How does a helix grip a sheet? This site, on an autotransporter outer membrane beta-barrel domain-containing protein from Gammaproteobacteria, mixes glycines and alanines, which offer little to hold, with tyrosines and charged side chains that need suitable partners. A 64-residue minibinder lays two helices across it. All structures and effects on binding here are computed, and none has been measured.

Target: MGKSSSRSAQYFFTGNYIADNDNNNIDAIGIGGRIYARGGDDHITLGSIAAKVYTGEGDDTVVGGAAYLEIEDTLGDLSIKGGAGYAEINKSESGHVSFSGAAGGISVAHSGDRGNLGFTGVAAYNSLNRKGLKGDINFKGAGGYNKLWHETDRGNLYFTGAGASNKIDRTWLTISVQKI

Starting binder: MSREEFLLNIAVKFLELNAEYKEFLAKQAKKEADEDADKEELYKEADEKTDEFKDKFKKLFDQL

Structure prediction before any mutation:
């Protein structure tokens, strides 16, 4: 059993912050920089102008905001709560990803084999892309432009919202991936 | 230029860029409310501008 460790970012957050593989609590307040949370179940609080967060493996939580936010996640669940002027979230491995809050523009791409992509909130521009084997898109929100792309073998797309313009596409697995 | 002055300049540029994007999105929202709006053209413009702002945000971030 590993020990839980906790690290705080200084008020003038800039440059790289690298955590260990334990569960971390990271407060990143300042102009901005890069946070490498690595393994473990991490909790990251942002109060910055710009941040790029590599959450790593494990079940991770990012709360707070920035004018510009980029998050890259791999294995495990990712939960984002807060806001951004523009946010880009990329999840490349299995697990659920969810965003709750407000943004000017937001792009969420989940290309992991399994797991859901959820959005709850308000954004003027939304681009949600779910490609993989199994997973739902669950959109509950209000926004201007909503662009949803759902390409999985299994899973449902749920859209509950008020949008001025919605473009929703569902694509099935092609015969070319069926072995002959 | 001091480190503090450099960082402040970058922060101001982020906030200015964010304000420009917000203004674009607000103008687009007004166009969307027009019953005669060409929605396909508005989608294309929103996509293209968002890509442009994304690129500008990323280039500015690279200076940090």
């Amino acid at each position: 059993m590993g020990k839980s460790s906790s690290r705080s970012a200084q008020y003038f957050f800039t440059g790289n912050y690298i955590a260990d593989n334990d569960n971390n609590n990271i407060d990143a307040i300042g102009i901005g920089g890069r946070i490498y949370a690595r393994g473990g179940d991490d909790h990251i609080t942002l109060g910055s102008i710009a941040a790029k967060v590599y959450t790593g493996e494990g079940d991770d939580t990012v709360v707070g905001g920035a004018a510009y936010l980029e998050i890259e996640d791999t294995l495990g669940d990712l939960s984002i709560k807060g806001g951004a002027g523009y946010a880009e979230i990329n999840k490349s491995e299995s697990g659920h990803v969810s965003f709750s809050g407000a943004a000017g523009g937001i792009s969420v791409a989940h290309s992991g084999d399994r797991g859901n992509l959820g959005f709850t909130g308000v954004a003027a521009y939304n681009s949600l892309n779910r490609k993989g084997l199994k997973g739902d898109i669950n959109f509950k929100g209000a926004g201007g432009y909503n662009k949803l792309w759902h390409e999985t073998d299994r899973g449902n797309l749920y859209f509950t919202g008020a949008g001025a313009s919605n473009k929703i596409d569902r694509t099935w697995l092609t015969i070319s991936v069926q072995k002959i | 230029m001091s480190r503090e002055e450099f960082l402040l300049n970058i922060a101001v540029k982020f906030l200015e860029l964010n304000a420009e994007y917000k203004e674009f999105l607000a103008k687009q929202a007004k166009k969307e409310a027009d019953e005669d709006a060409d929605k396909e053209e508005l989608y294309k413009e929103a996509d293209e501008k968002t890509d442009e702002f994304k690129d500008k945000f990323k280039k500015l971030f690279d200076q940090l």

Swaps always refer to the binder, and each variant is built on and compared with the best design so far.

Problem: On helix 2, Lys39 grazes the target's Ala164 and Ser165, and Leu42 grazes its Tyr145. What does Lys39Val + Leu42Ile do?

Solution: Predicted binding is essentially unchanged, so the starting design stays. Val39 only brushes Ser165 and Ile42 has no lasting contact, suggesting that little was at stake.

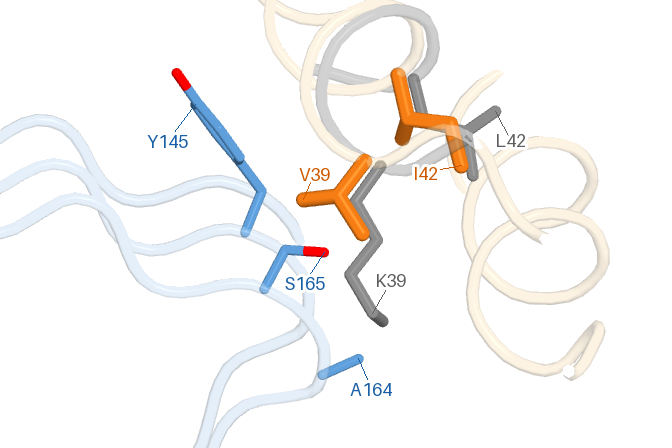
Lys39Val + Leu42Ile near Tyr145, Ala164 and Ser165, with old side chains gray, new ones orange and target residues blue. In every panel, a dashed line is a polar contact in that particular model; the description keeps to bonds found in a majority of the models.

Problem: Ala46 rests against the target's Tyr125 and Tyr145, and Lys54 against its Tyr86. How does Ala46Ile + Lys54Phe fare?

Solution: It scores below the start. Ile46 keeps both tyrosines and Phe54 also reaches the target's Tyr68 and Glu88, but binder Lys58 loses its salt bridge to Glu88. The added bulk may disturb neighboring contacts.

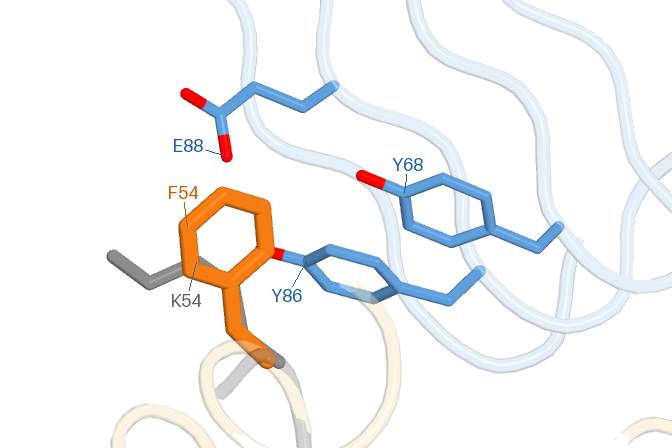
Lys54Phe with the target's Tyr68, Tyr86 and Glu88.

Problem: Tyr43 lies against the target's Tyr145, Ser165 and Lys167 and hydrogen-bonds to its Asn166 backbone, while Thr50 touches its Tyr125. What comes of Tyr43Asn + Thr50Asn?

Solution: Predicted binding improves, making this the best design so far. Asn43 keeps Tyr145 and hydrogen-bonds to Ser165, Asn50 keeps Tyr125, and binder Tyr21 gains the target's Gly85. Compact amides may let the helices settle better, though neither swap can be credited alone.

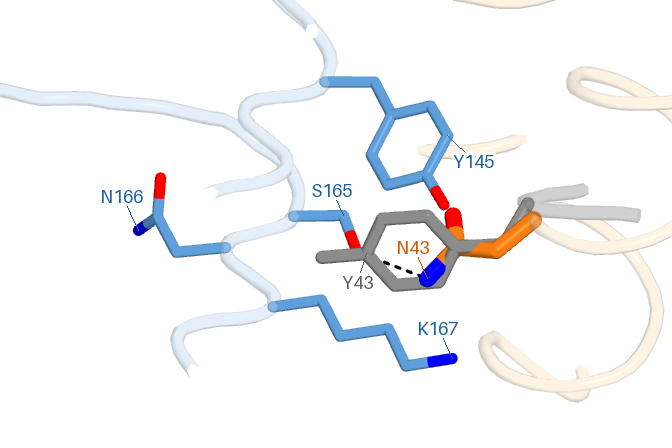
Tyr43Asn with the target's Tyr145, Ser165, Asn166 and Lys167.

Problem: On helix 1, Ala11 meets the target's Ile31, Phe14 its Ile49, Ala50 and Tyr68, and Asn18 its Ala67. Where does Ala11Phe + Phe14Ile + Asn18Thr rank?

Solution: It comes out about level and is not kept. Phe11 spreads over Ile31, Gly32, Ile49 and Ala50, Ile14 retains only Ala50, and Thr18 stays on Ala67. One ring may simply stand in for the other.

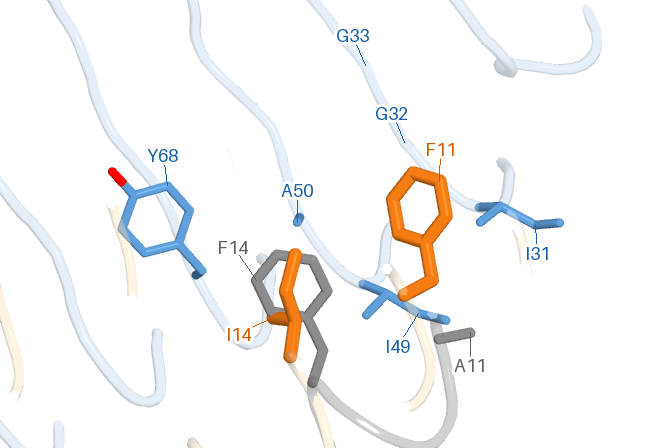
Ala11Phe + Phe14Ile with the target's Ile31, Gly32, Ile49, Ala50 and Tyr68.

Problem: Neither Phe6 in helix 1 nor Ala37 in the loop steadily touches the target. Does Phe6Arg + Ala37Asp matter?

Solution: The prediction hardly moves, and the swaps are dropped. Both new charges stay clear of the interface, which probably explains the tolerance.

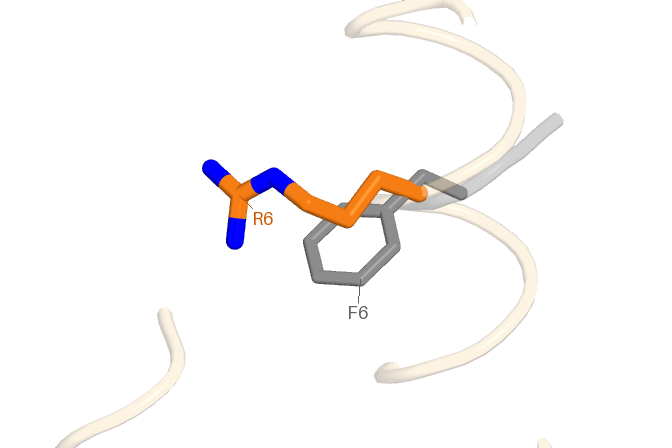
Phe6Arg, with no target residue close enough to draw.

Problem: Leu7 skims the target's Thr14 and Ile31, and Glu32, at the other end of helix 1, skims its Ala164 and Ser165. What about Leu7Ala + Glu32Asn?

Solution: The variant roughly ties and is set aside. Ala7 settles on Ile31 and Asn32 on Ala164, while binder Lys39 loses a hydrogen bond to the Ala164 backbone. These changes may cancel.

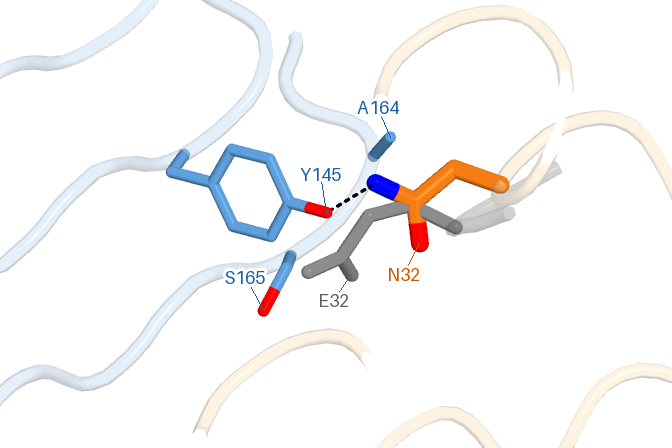
Glu32Asn with the target's Tyr145, Ala164 and Ser165.

Problem: With Leu7 still at the fringe and Lys54 on the target's Tyr86, what happens with Leu7Tyr + Lys54Pro?

Solution: The pair is expected to hurt. Tyr7 meets the target's Thr14 and Pro54 keeps Tyr86, but binder Lys58 loses its salt bridge to Glu70. Proline lacks the backbone NH that a helix relies on, making it the likelier culprit.

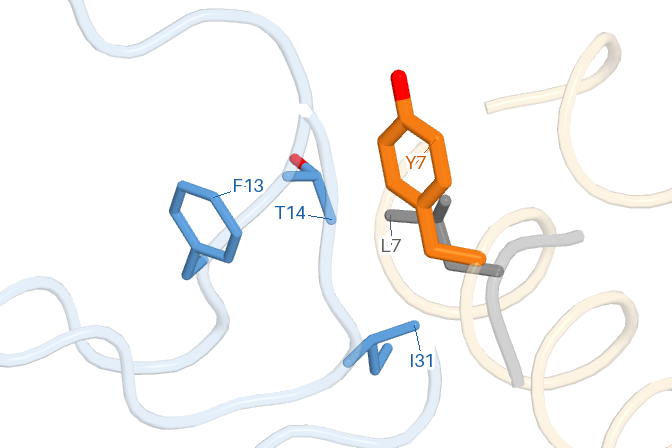
Leu7Tyr with the target's Phe13, Thr14 and Ile31.

Problem: Leu8 brushes the target's Ile31, and Tyr21 covers its Gly85, Tyr86 and Gly105. What is the effect of Leu8Asp + Tyr21Lys?

Solution: It ranks far lower, with no reliable placement of the binder from which to read contacts. Glycines leave backbone exposed for a flat ring to lie on, and lysine is probably a poor substitute. A charge beside the greasy Ile31 could also contribute.

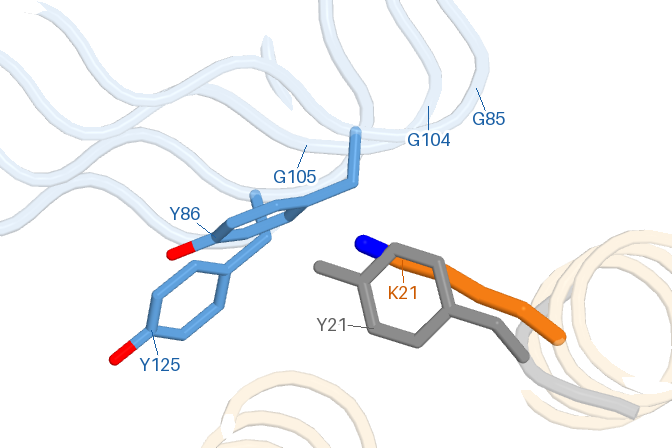
Tyr21Lys with the target's Gly85, Tyr86, Gly104, Gly105 and Tyr125.

Problem: Ala46 sits against the target's Tyr125 and Tyr145, while Asp47 hydrogen-bonds to both and pairs with its Lys147. How does Ala46Val + Asp47Tyr compare?

Solution: Predicted binding is reduced. Val46 keeps both tyrosines, and Tyr47 touches the target's Tyr125, Lys147 and Lys167, but the aspartate's hydrogen bonds and salt bridge are gone. A ring apparently cannot replace that network, and valine may add crowding.

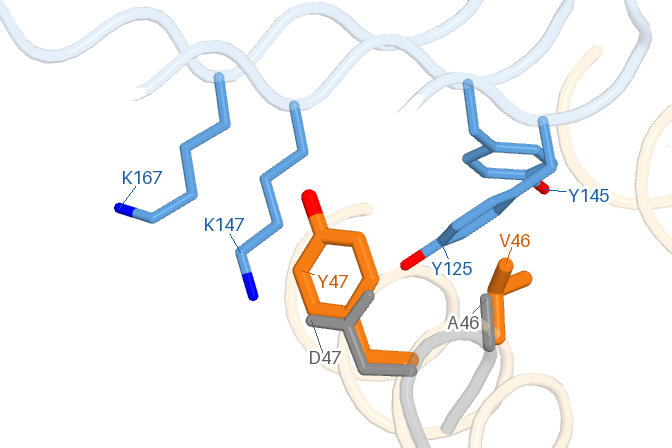
Ala46Val + Asp47Tyr with the target's Tyr125, Tyr145, Lys147 and Lys167.

Problem: Asn43 touches the target's Tyr145 and hydrogen-bonds to its Ser165, and Asn50 leans on its Tyr125. What follows from Asn43Ile + Asn50His?

Solution: The variant scores far below the best design so far. Ile43 touches the same residues but cannot make the side-chain hydrogen bond, His50 extends to the target's Tyr86, and binder Tyr21 loses Gly85. Lost polarity and added bulk may both count.

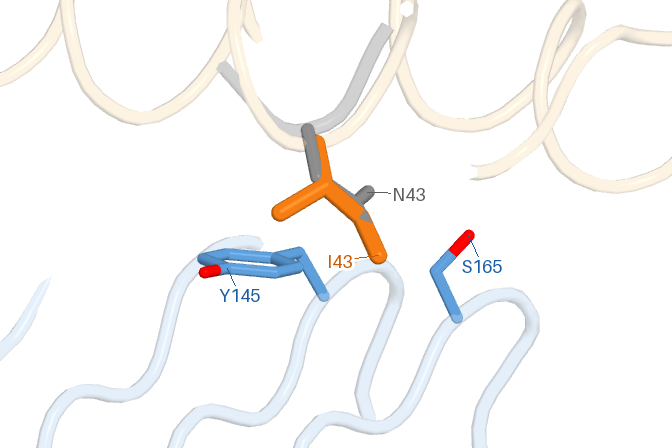
Asn43Ile with the target's Tyr145 and Ser165.

Problem: Lys58 forms salt bridges with the target's Glu70 and Glu88, and Asp62 grazes its Arg34. Does Lys58Arg + Asp62Ser shift anything?

Solution: The ranking is much the same, so neither swap is kept. Arg58 pairs with Glu88 alone and Ser62 still grazes Arg34. Keeping a positive charge here may be enough.

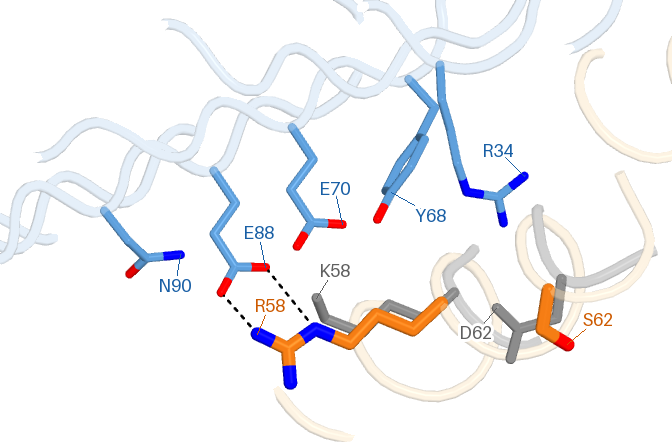
Lys58Arg + Asp62Ser with the target's Arg34, Glu70 and Glu88.

Problem: Lys13 has no steady partner, Glu32 skims the target's Ala164 and Ser165, and Lys39 hydrogen-bonds to the Ala164 backbone. What does Lys13Glu + Glu32Met + Lys39Phe bring?

Solution: No real change is predicted, and the variant is left behind. Glu13 stays free, Met32 covers the target's Gly144, Tyr145 and Ala164, and Phe39 meets Ser165. Hydrogen bonds lost at binder positions 39 and 47 may offset the new packing.

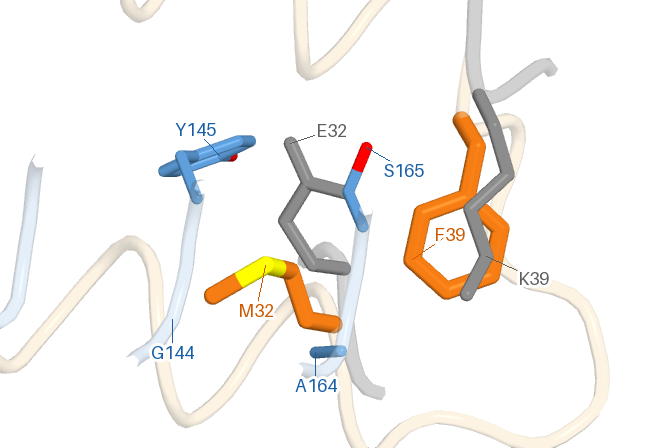
Glu32Met + Lys39Phe with the target's Gly144, Tyr145, Ala164 and Ser165.

Problem: Ala11 touches the target's Ile31, Phe14 spans its Ile49, Ala50 and Tyr68, and Glu32 skims its Ala164 and Ser165. How does Ala11Gly + Phe14Leu + Glu32Tyr do?

Solution: It ranks higher and becomes the best design so far. Gly11 makes only glancing contact and Leu14 keeps just Ile49, while Tyr32 lies against the target's Tyr145, Ala164 and Ser165. Binder Leu8 now rests on Ile31, and binder Tyr21 hydrogen-bonds to the target's Gly105 backbone. Less bulk at one end and a ring at the other may seat helix 1 better, but the contributions cannot be separated.

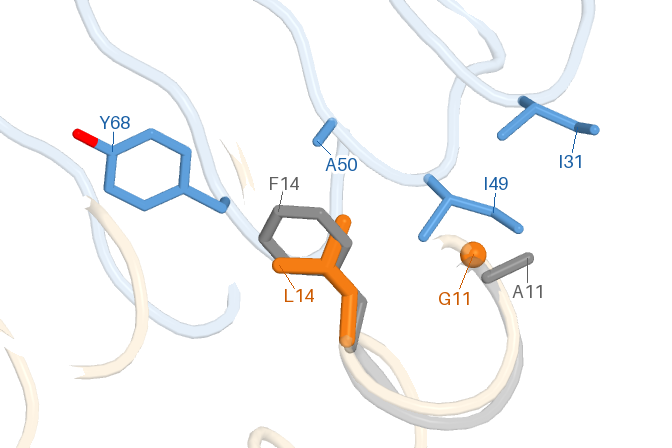
Ala11Gly + Phe14Leu with the target's Ile31, Ile49, Ala50 and Tyr68.

Problem: Leu15 rests on the target's Ile49, and Glu40 has no lasting contact. What results from Leu15Tyr + Glu40Asp?

Solution: These swaps are expected to hurt. Tyr15 keeps Ile49 and adds the target's Ala67, while Asp40 remains free. The contacts do not explain the drop, though aspartate generally suits a helix less well than glutamate.

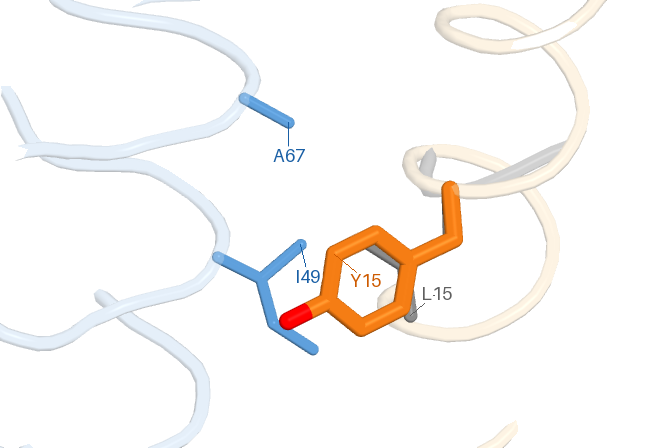
Leu15Tyr with the target's Ile49 and Ala67.

Problem: Leu14 touches the target's Ile49, and Asn50 its Tyr125. Where does Leu14Val + Asn50Ile land?

Solution: It scores below the best design so far. Both partners remain, but binder Tyr21 loses its packing against the target's Gly105, and binder Ala46 loses Tyr125. These beta-branched side chains may shift how the helices sit.

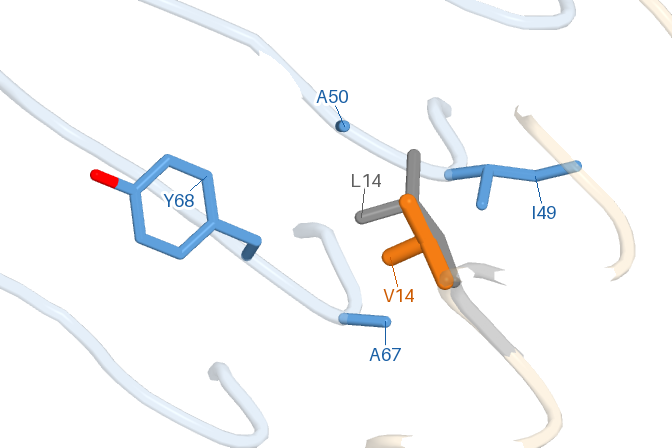
Leu14Val with the target's Ile49, Ala50, Ala67 and Tyr68.

The best design overall carries Ala11Gly + Phe14Leu + Glu32Tyr + Tyr43Asn + Thr50Asn. It ranks far above the start, with a confidently predicted interface.

Final binder: MSREEFLLNIGVKLLELNAEYKEFLAKQAKKYADEDADKEELNKEADEKNDEFKDKFKKLFDQL

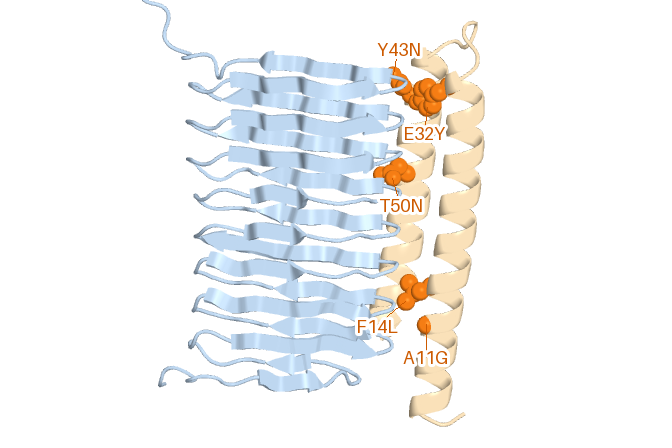
The final complex, with the target pale blue, the binder pale orange and side chains that differ from the start as orange spheres.

What does this target want? On binder helix 1, the predictions favor a flat aromatic at 21 over the target's glycines, leucines at 14 and 15 against its Ile49, and tyrosine at 32 beside its Tyr145. On helix 2, they favor compact residues along the target's Tyr125 and Tyr145: asparagines at 43 and 50, alanine at 46, and an aspartate at 47 that also pairs with the target's Lys147. A positive charge at 58 complements the target's Glu70 and Glu88. Binder Phe57 and Phe61 cover the area around the target's Tyr68, though neither was varied.

Since swaps always came in groups, these preferences are inferences. The predictions argue against proline within helix 2, extra bulk at 46 or 50, and giving up the ring at 21 or the polar bonds at 43 and 47 of the compact side chains. Touching more of the target does not by itself improve predicted binding.